Mutating an antibody against a Leptospira PF04365 protein

The target is a PF04365 family protein from Leptospira, possibly a single domain of it: MNLLEDVFKRNIRITLERRRHFEEDHPEMFGQDEKIAECLSQPDQVRISKADSSVELFYKLFEATPVGRKYLCAVIKNRGEDLFLVTAYFTDKVKEGVVLYG

The starting antibody Fv has a heavy chain (HC) and a light chain (LC), each numbered sequentially: VH: EVQLVESGGGLVQPGGSLRLSCAASGFTSTYSFVHWVRQSPGKGLEWVARIFLPNGSTRYADSVKGRFTISADTSKNTAYLQMNSLRAEDTAIYYCSRPYPGSRDRLEYWGQGTLVTVSS VL: DIQMTQSPILLSASVGDRVTITCRASQDILDLLAWYQQRTNGSPRLLIYSADDLQSGVPSRFSGSRSGTDFTLTISSLQPEDIADYYCQQSFSGLFTFGAGTKVEIK

Predicted complex (target, then binder):
């Protein structure tokens, strides 16, 4: 599987190689593929990064994770015709950004 | 009460080896990380390595990759830093640190540090 | 690697002054930045996490902020016990990096 559909009906590219890289950076996300897919398809909010307008931040609150009640943040790079998952991680809060959805 | 205690520092010649220990007490969850951070005399902090306890995933700074190995024995609540092929620039106080559970940018817990001196 | 450019290296101020320390990230790190205090002969102490969240037990005179890739630690009214070194640290990548540090002293 290399594509997930997001809330905007866009195909988000996820390769096995890229999944391994972000799990190396954020090993707490190992085994969380289902939550990542849910965060992309049914986010609470989507925000555009203030530092890079091609970076989109998908947030969804999960009541139960390995570390308790946390937001999952999925970070998407939008290159126009190519959208791909850069990384994912758990966080306590939704932070500043230009609201795109939610 | 949460505590981290480093041990194993000392004087060693270039090319030598040391193993540092980080004994933990008072932690209620193993879904967390252990980090090593070092500080050369009169200098700033430098991150060295980390291990994710649930699956043993490791990451190393480029300056130590191939020479240092981080490991953990969760039955003893202890993490280790095996340092091989030591160089003078490895001289530092070595801290172990653990984040608040589920956080990576929240190194809340720190030990007192253990001094490693690499000198010919 | 993500570089954290911290300034100033040395800051001399009077008790009661507003003190500002900056870190600039070499790339977007979102809000994944922490600030630490280290007193002479002490271990680092977490002050701020996630750019602007105050750690429990840290006095409210400490605050953090973010503007793009620029991050700021502010001490609203410098106290004598705030004499220390201060470090920023990013955790966006799996290769953590610290700023070079800022020494704060009372003149």
């Amino acid at each position: 599987m290399n594509l997930l559909e997001d809330v905007f009906k866009r195909n988000i590219r996820i390769t096995l190689e890229r999944r391994r890289h972000f799990e190396e950076d954020h090993p707490e996300m190992f085994g969380q593929d289902e939550k990542i897919a849910e965060c992309l398809s049914q986010p609470d909010q989507v925000r555009i990064s203030k530092a890079d307008s091609s970076v989109e931040l998908f947030y969804k609150l999960f009541e139960a994770t390995p570390v308790g009640r946390k937001y999952l943040c999925a970070v998407i790079k939008n290159r126009g015709e190519d959208l791909f998952l850069v990384t994912a991680y758990f966080t306590d809060k939704v932070k500043e950004g230009v609201v795109l959805y939610g | 009460e949460v505590q981290l205690v480093e041990s194993g520092g000392g004087l060693v010649q270039p090319g030598g080896s040391l193993r540092l220990s980080c004994a933990a007490s008072g932690f209620t969850s193993t879904y967390s990380f252990v980090h090593w951070v070092r500080q050369s005399p009169g200098k700033g902090l430098e991150w060295v390595a980390r291990i994710f306890l649930p699956n043993g995933s490791t990451r190393y700074a480029d300056s130590v990759k191939g020479r240092f190995t981080i490991s953990a024995d969760t039955s003893k609540n202890t993490a280790y830093l095996q340092m091989n092929s030591l160089r003078a620039e490895d001289t530092a106080i070595y801290y172990c640190s653990r984040p608040y559970p589920g956080s990576r940018d929240r190194l809340e817990y720190w030990g007192q540090g253990t001094l490693v001196t690499v000198s010919s | 690697d993500i570089q954290m450019t911290q300034s100033p290296i040395l800051l001399s101020a009077s008790v009661g002054d507003r003190v500002t320390i900056t870190c600039r990230a070499s790339q977007d790190i979102l809000d994944l930045l922490a600030w630490y205090q280290q007193r002479t002969n002490g271990s680092p102490r977490l002050l701020i996490y996630s750019a602007d969240d105050l750690q429990s037990g840290v006095p409210s005179r400490f605050s953090g902020s973010r503007s793009g890739t620029d991050f700021t630690l502010t001490i609203s009214s410098l106290q004598p016990e705030d004499i220390a070194d201060y470090y920023c640290q990013q955790s966006f990548s799996g290769l953590f990096t610290f700023g070079a540090g800022t020494k704060v002293e009372i003149k």

All structures and outcomes here are a structural model's predictions, and none has been checked by experiment.

The first variant, HC S103N, is predicted to strengthen binding. In CDR-H3, the serine has no lasting contact with the target, while the longer asparagine just reaches the target's K70 and D92. Elsewhere, HC R59 gains a hydrogen bond to the target's E24 backbone and LC D31 a salt bridge to target K95, though HC Y31 lets go of target E28. The benefit may therefore be partly indirect. This variant becomes the incumbent, the best design so far and the base for further mutations.

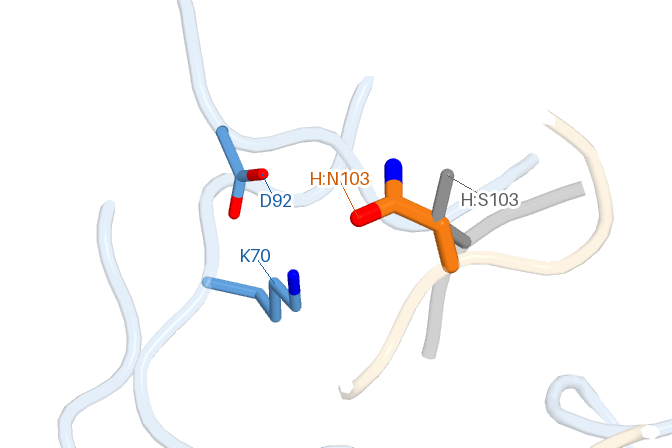
HC S103N beside target K70 and D92, with the old side chain in gray, the new one in orange and target residues in blue. In every panel, a dashed line is a polar contact in that particular model; the text goes by what most predictions agree on, which may be fewer bonds.

LC D52G is predicted to bind worse than the incumbent. The CDR-L2 aspartate forms a salt bridge with the target's K95, and glycine has no side chain to replace it. Losing that charge pair is the likely cost.

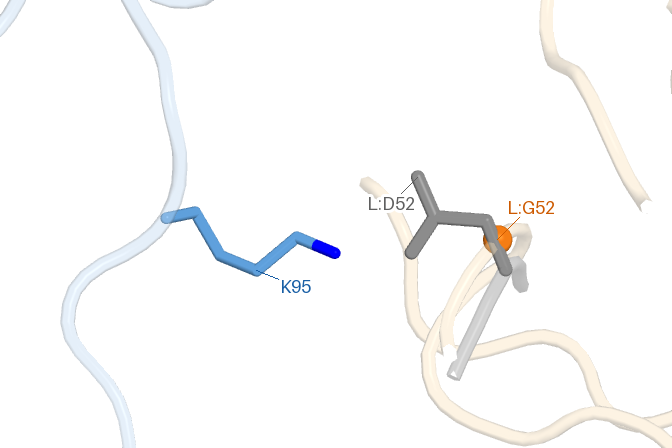
LC D52G with target K95.

LC G94N comes out behind in the prediction. This CDR-L3 glycine hydrogen-bonds through its backbone to the target's D25, whereas asparagine only rests against that residue. Glycine can adopt backbone shapes that other residues find harder, which may be what the bond needs. New polar contacts from the heavy chain do not compensate.

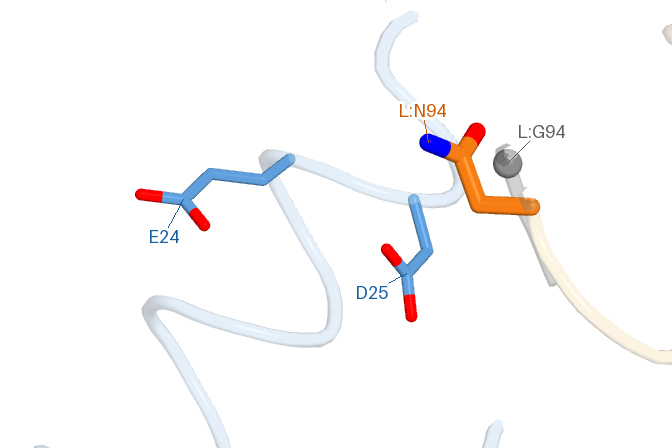
LC G94N with target E24 and D25.

Together, HC N55I and LC D53Q are predicted to weaken binding sharply. In the incumbent, HC N55 in CDR-H2 brushes the target's P27 and F30, and LC D53 in CDR-L2 forms salt bridges with target K93 and K95. The variant cannot be placed reliably on the target. Removing a charge shared by two lysines is a plausible cause, but the mutations cannot be judged separately.

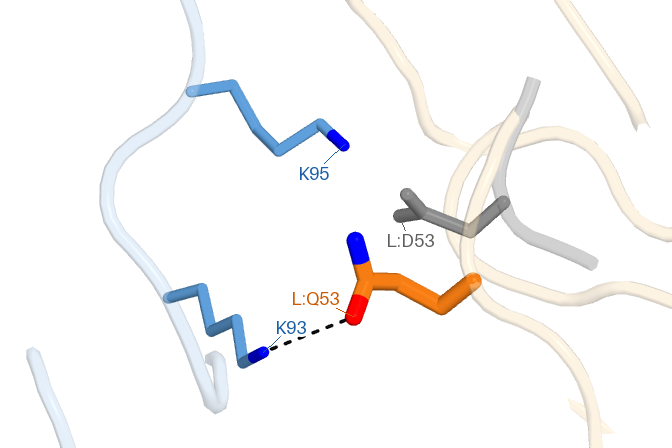
LC D53Q with target K93 and K95.

HC Y31R leaves predicted binding about the same. The CDR-H1 tyrosine lies against the target's P66, V67 and G68. Arginine keeps the V67 contact and adds a hydrogen bond to the target's T65 backbone, apparently an even trade. The incumbent keeps its tyrosine.

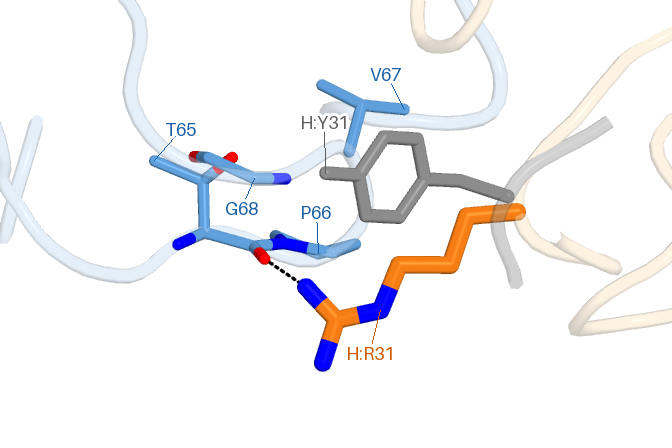
HC Y31R with target T65, P66, V67 and G68.

HC R106Y is predicted to bind much more weakly. This CDR-H3 arginine only grazes the target's D92 in the incumbent, although the two form a salt bridge in the starting design. Tyrosine finds no stable partner, and HC R59 and HC R104 lose their hydrogen bonds to the target's backbone. The arginine may supply a useful charge or support the loop, since its direct contact seems too light to explain the drop.

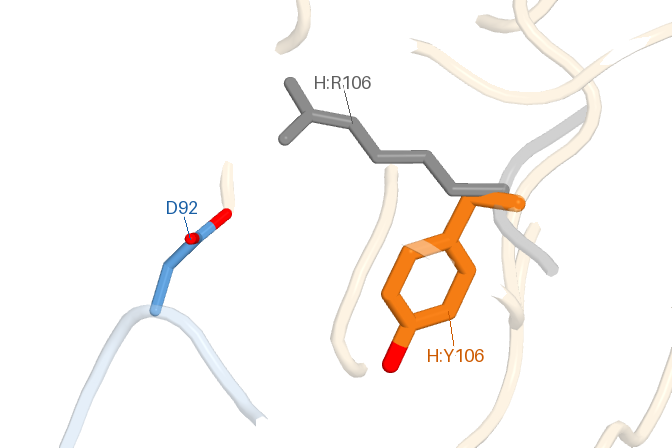
HC R106Y with target D92.

The CDR-H1 pair HC Y31T and HC F33L comes out behind in the prediction. The tyrosine covers the target's P66 to G68 and the phenylalanine sits on target P27, but their smaller replacements make only glancing contact. Reduced packing probably outweighs a new salt bridge from HC R104 to target E28, though each mutation's share is unknown.

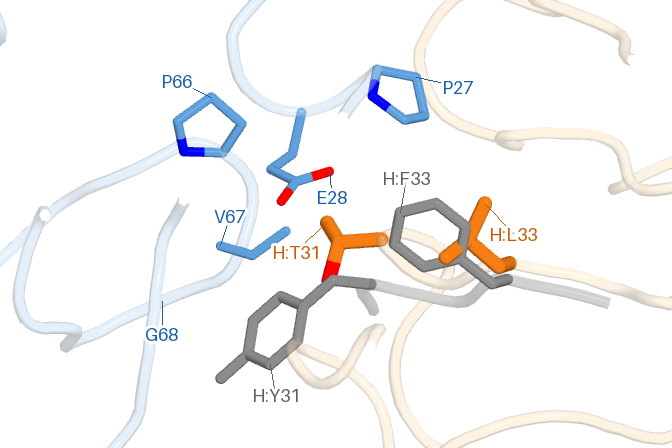
HC Y31T and HC F33L with target P27, E28, P66, V67 and G68.

With LC D31P, the antibody is predicted to bind worse. The CDR-L1 aspartate both touches the target's K95 and pairs with its charge. Proline keeps only the touch, suggesting that the charge matters, although its rigid ring could also strain the loop.

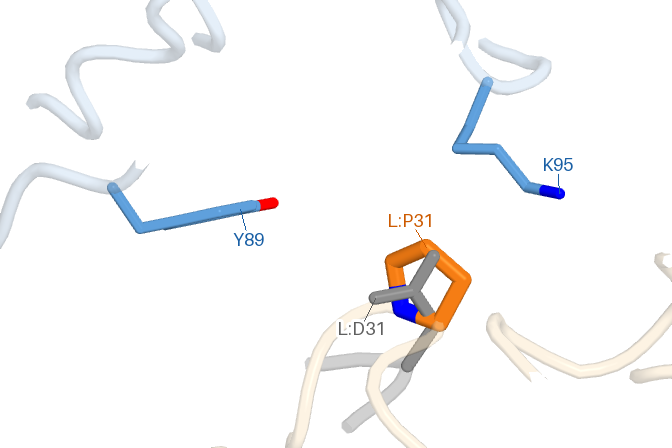
LC D31P with target Y89 and K95.

LC F92I is predicted to weaken binding. The CDR-L3 phenylalanine skims the target's D25, H26, V86 and T87, and isoleucine reaches only the first two. These contacts are faint, so it is only a tentative inference that the broad ring fills the space better.

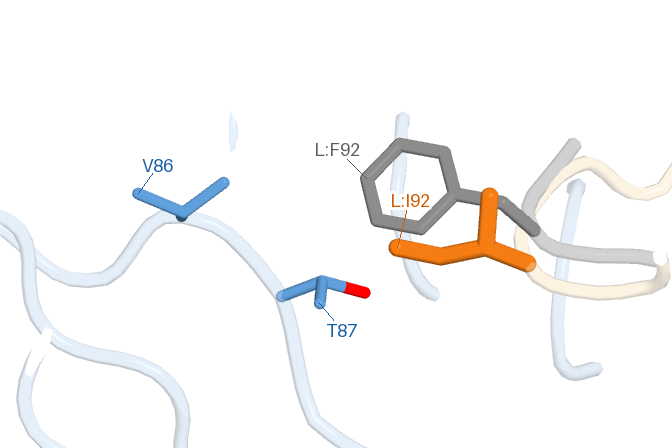
LC F92I with target V86 and T87.

Combining HC F52R and HC R59K in CDR-H2 puts the variant far behind in the prediction. In the incumbent, the phenylalanine presses against the target's P27, E28 and V67, while the arginine bonds to the target's E24 backbone and pairs with target D25. The variant has no dependable modelled position on the target. One mutation puts a charge into a packing site and the other gives up arginine's forked, hydrogen-bonding tip, so either or both could be responsible.

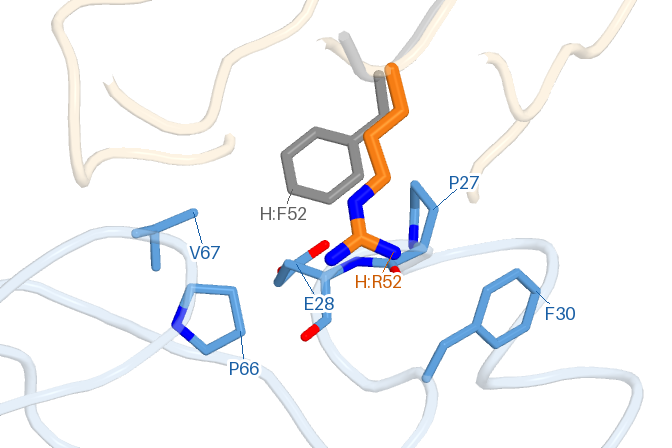
HC F52R, laid onto the earlier design's pose, with target P27, E28, F30, P66 and V67.

LC D28P with LC D31S, both in CDR-L1, is predicted to bind more weakly. Proline removes a likely repulsion between LC D28 and the target's D52, but makes no lasting contact itself. Serine gives up the salt bridge to target K95. That loss echoes LC D31P, though the proline at LC position 28 may contribute too.

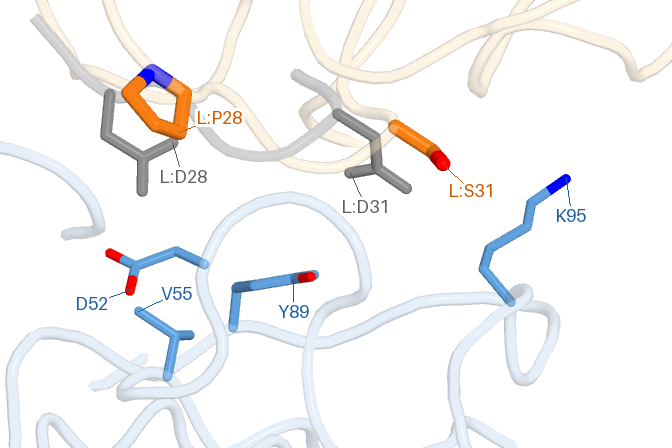
LC D31S and LC D28P with target D52, V55, Y89 and K95.

HC G102F is predicted to weaken binding greatly. The CDR-H3 glycine sits lightly by the target's V67 and K70, and phenylalanine adds real packing against target V67 and F90. However, HC R59 and HC R104 lose their hydrogen bonds to the target's E24 and D25 backbone. The bulky ring probably shifts the antibody, costing more than it adds.

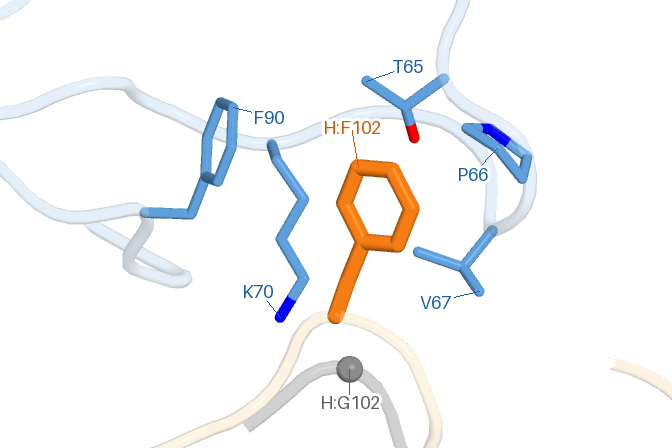
HC G102F with target T65, P66, V67, K70 and F90.

HC F33L together with HC R104L comes out ahead in the prediction. At HC position 33, leucine again loosens the contact with the target's P27. In CDR-H3, the other leucine trades arginine's hydrogen bonds to target D25 and H26 for packing against target E28. Meanwhile, HC Y31 regains its bond to the target's E28 backbone and HC N103 bonds to target K70, although LC D31 loses its salt bridge. This mixed balance does not clearly explain the gain, and neither mutation can take sole credit. Both enter the incumbent.

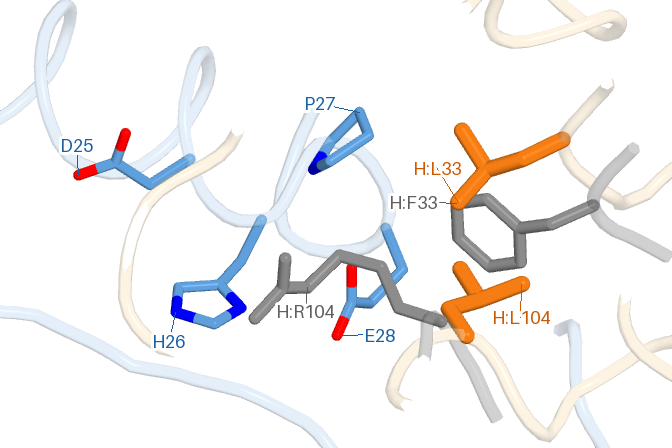
HC R104L and HC F33L with target D25, H26, P27 and E28.

LC L30K is predicted to bind far worse. The CDR-L1 leucine nestles against the target's L57, V75 and Y89, and lysine touches the same residues. The likely difference is chemical: this greasy patch offers no opposite charge to repay lysine for leaving water.

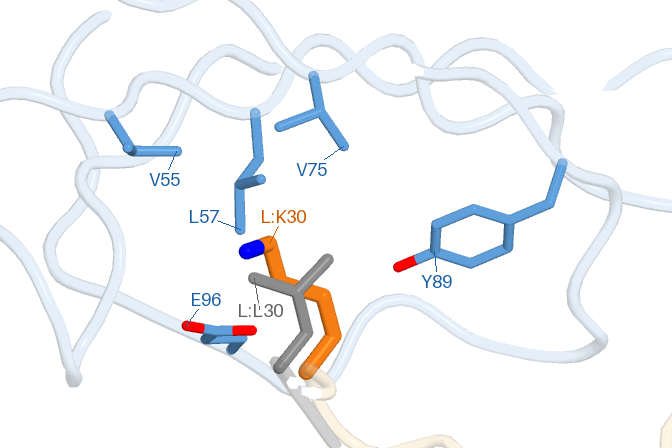
LC L30K with target V55, L57, V75, Y89 and E96.

HC L104G is predicted to bind more tightly. Glycine gives up most of the leucine's contact with the target's E28, but HC L33 and HC R50 now settle onto target P27, and HC F52 onto target E28. Removing the side chain seems to let these neighbours sit closer. The glycine is carried forward in the incumbent.

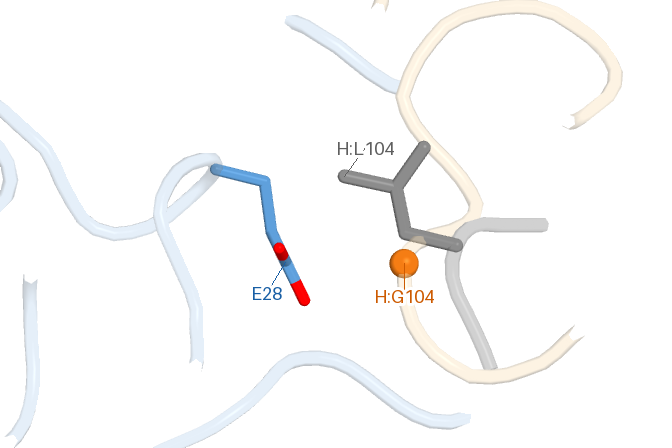
HC L104G with target E28.

HC F52G falls far behind in the prediction. The CDR-H2 ring spans the target's P27, E28 and F30, and glycine holds none of them. Nearby contacts rearrange, with HC R50 leaving target P27 and HC R59 losing its hold on target E24. Because this mutation comes alone, it points to the ring as an anchor.

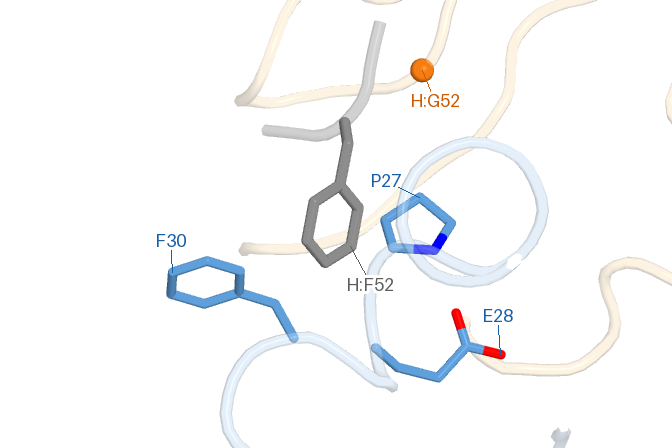
HC F52G with target P27, E28 and F30.

The best design overall carries HC F33L, HC S103N and HC R104G. It is predicted to bind far better than the starting antibody, with a confidently modelled interface: VH: EVQLVESGGGLVQPGGSLRLSCAASGFTSTYSLVHWVRQSPGKGLEWVARIFLPNGSTRYADSVKGRFTISADTSKNTAYLQMNSLRAEDTAIYYCSRPYPGNGDRLEYWGQGTLVTVSS VL: DIQMTQSPILLSASVGDRVTITCRASQDILDLLAWYQQRTNGSPRLLIYSADDLQSGVPSRFSGSRSGTDFTLTISSLQPEDIADYYCQQSFSGLFTFGAGTKVEIK

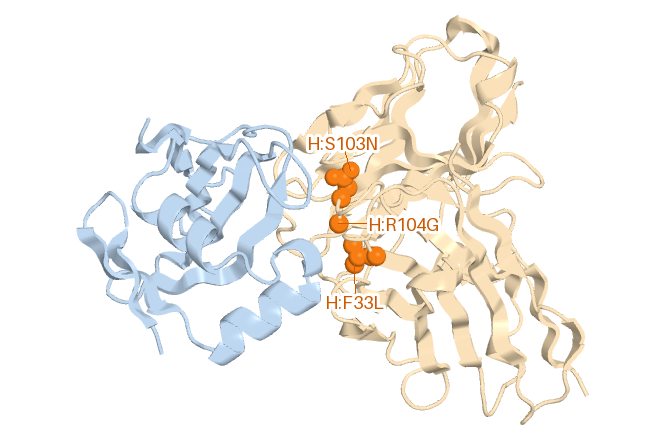
The final complex, with the target in pale blue, the binder in pale orange and side chains that differ from the start as orange spheres.

Against this target, the predictions favor two packing anchors: an aromatic ring at HC F52 over the target's P27, E28 and F30, and a hydrophobic side chain at LC L30 against target L57, V75 and Y89. They also favor a large residue at HC position 31, tyrosine or arginine, beside target V67, and the ring of LC F92.

Polar contacts surround those anchors. The predictions favor aspartates at LC positions 31 and 52 facing the target's K95, and probably at LC position 53, which also reaches target K93. Arginine suits HC position 106 near target D92, and probably HC position 59 by target E24 and D25. The evidence for LC D53 and HC R59 comes from their contacts and from paired mutations only. Asparagine at HC position 103 offers a hydrogen bond to target K70.

Finally, the predictions favor leaving room, with glycine at HC positions 102 and 104 and at LC position 94. What they discourage is adding bulk at those sites, burying a charge in the hydrophobic patch, or stripping away the acids around the target's K95.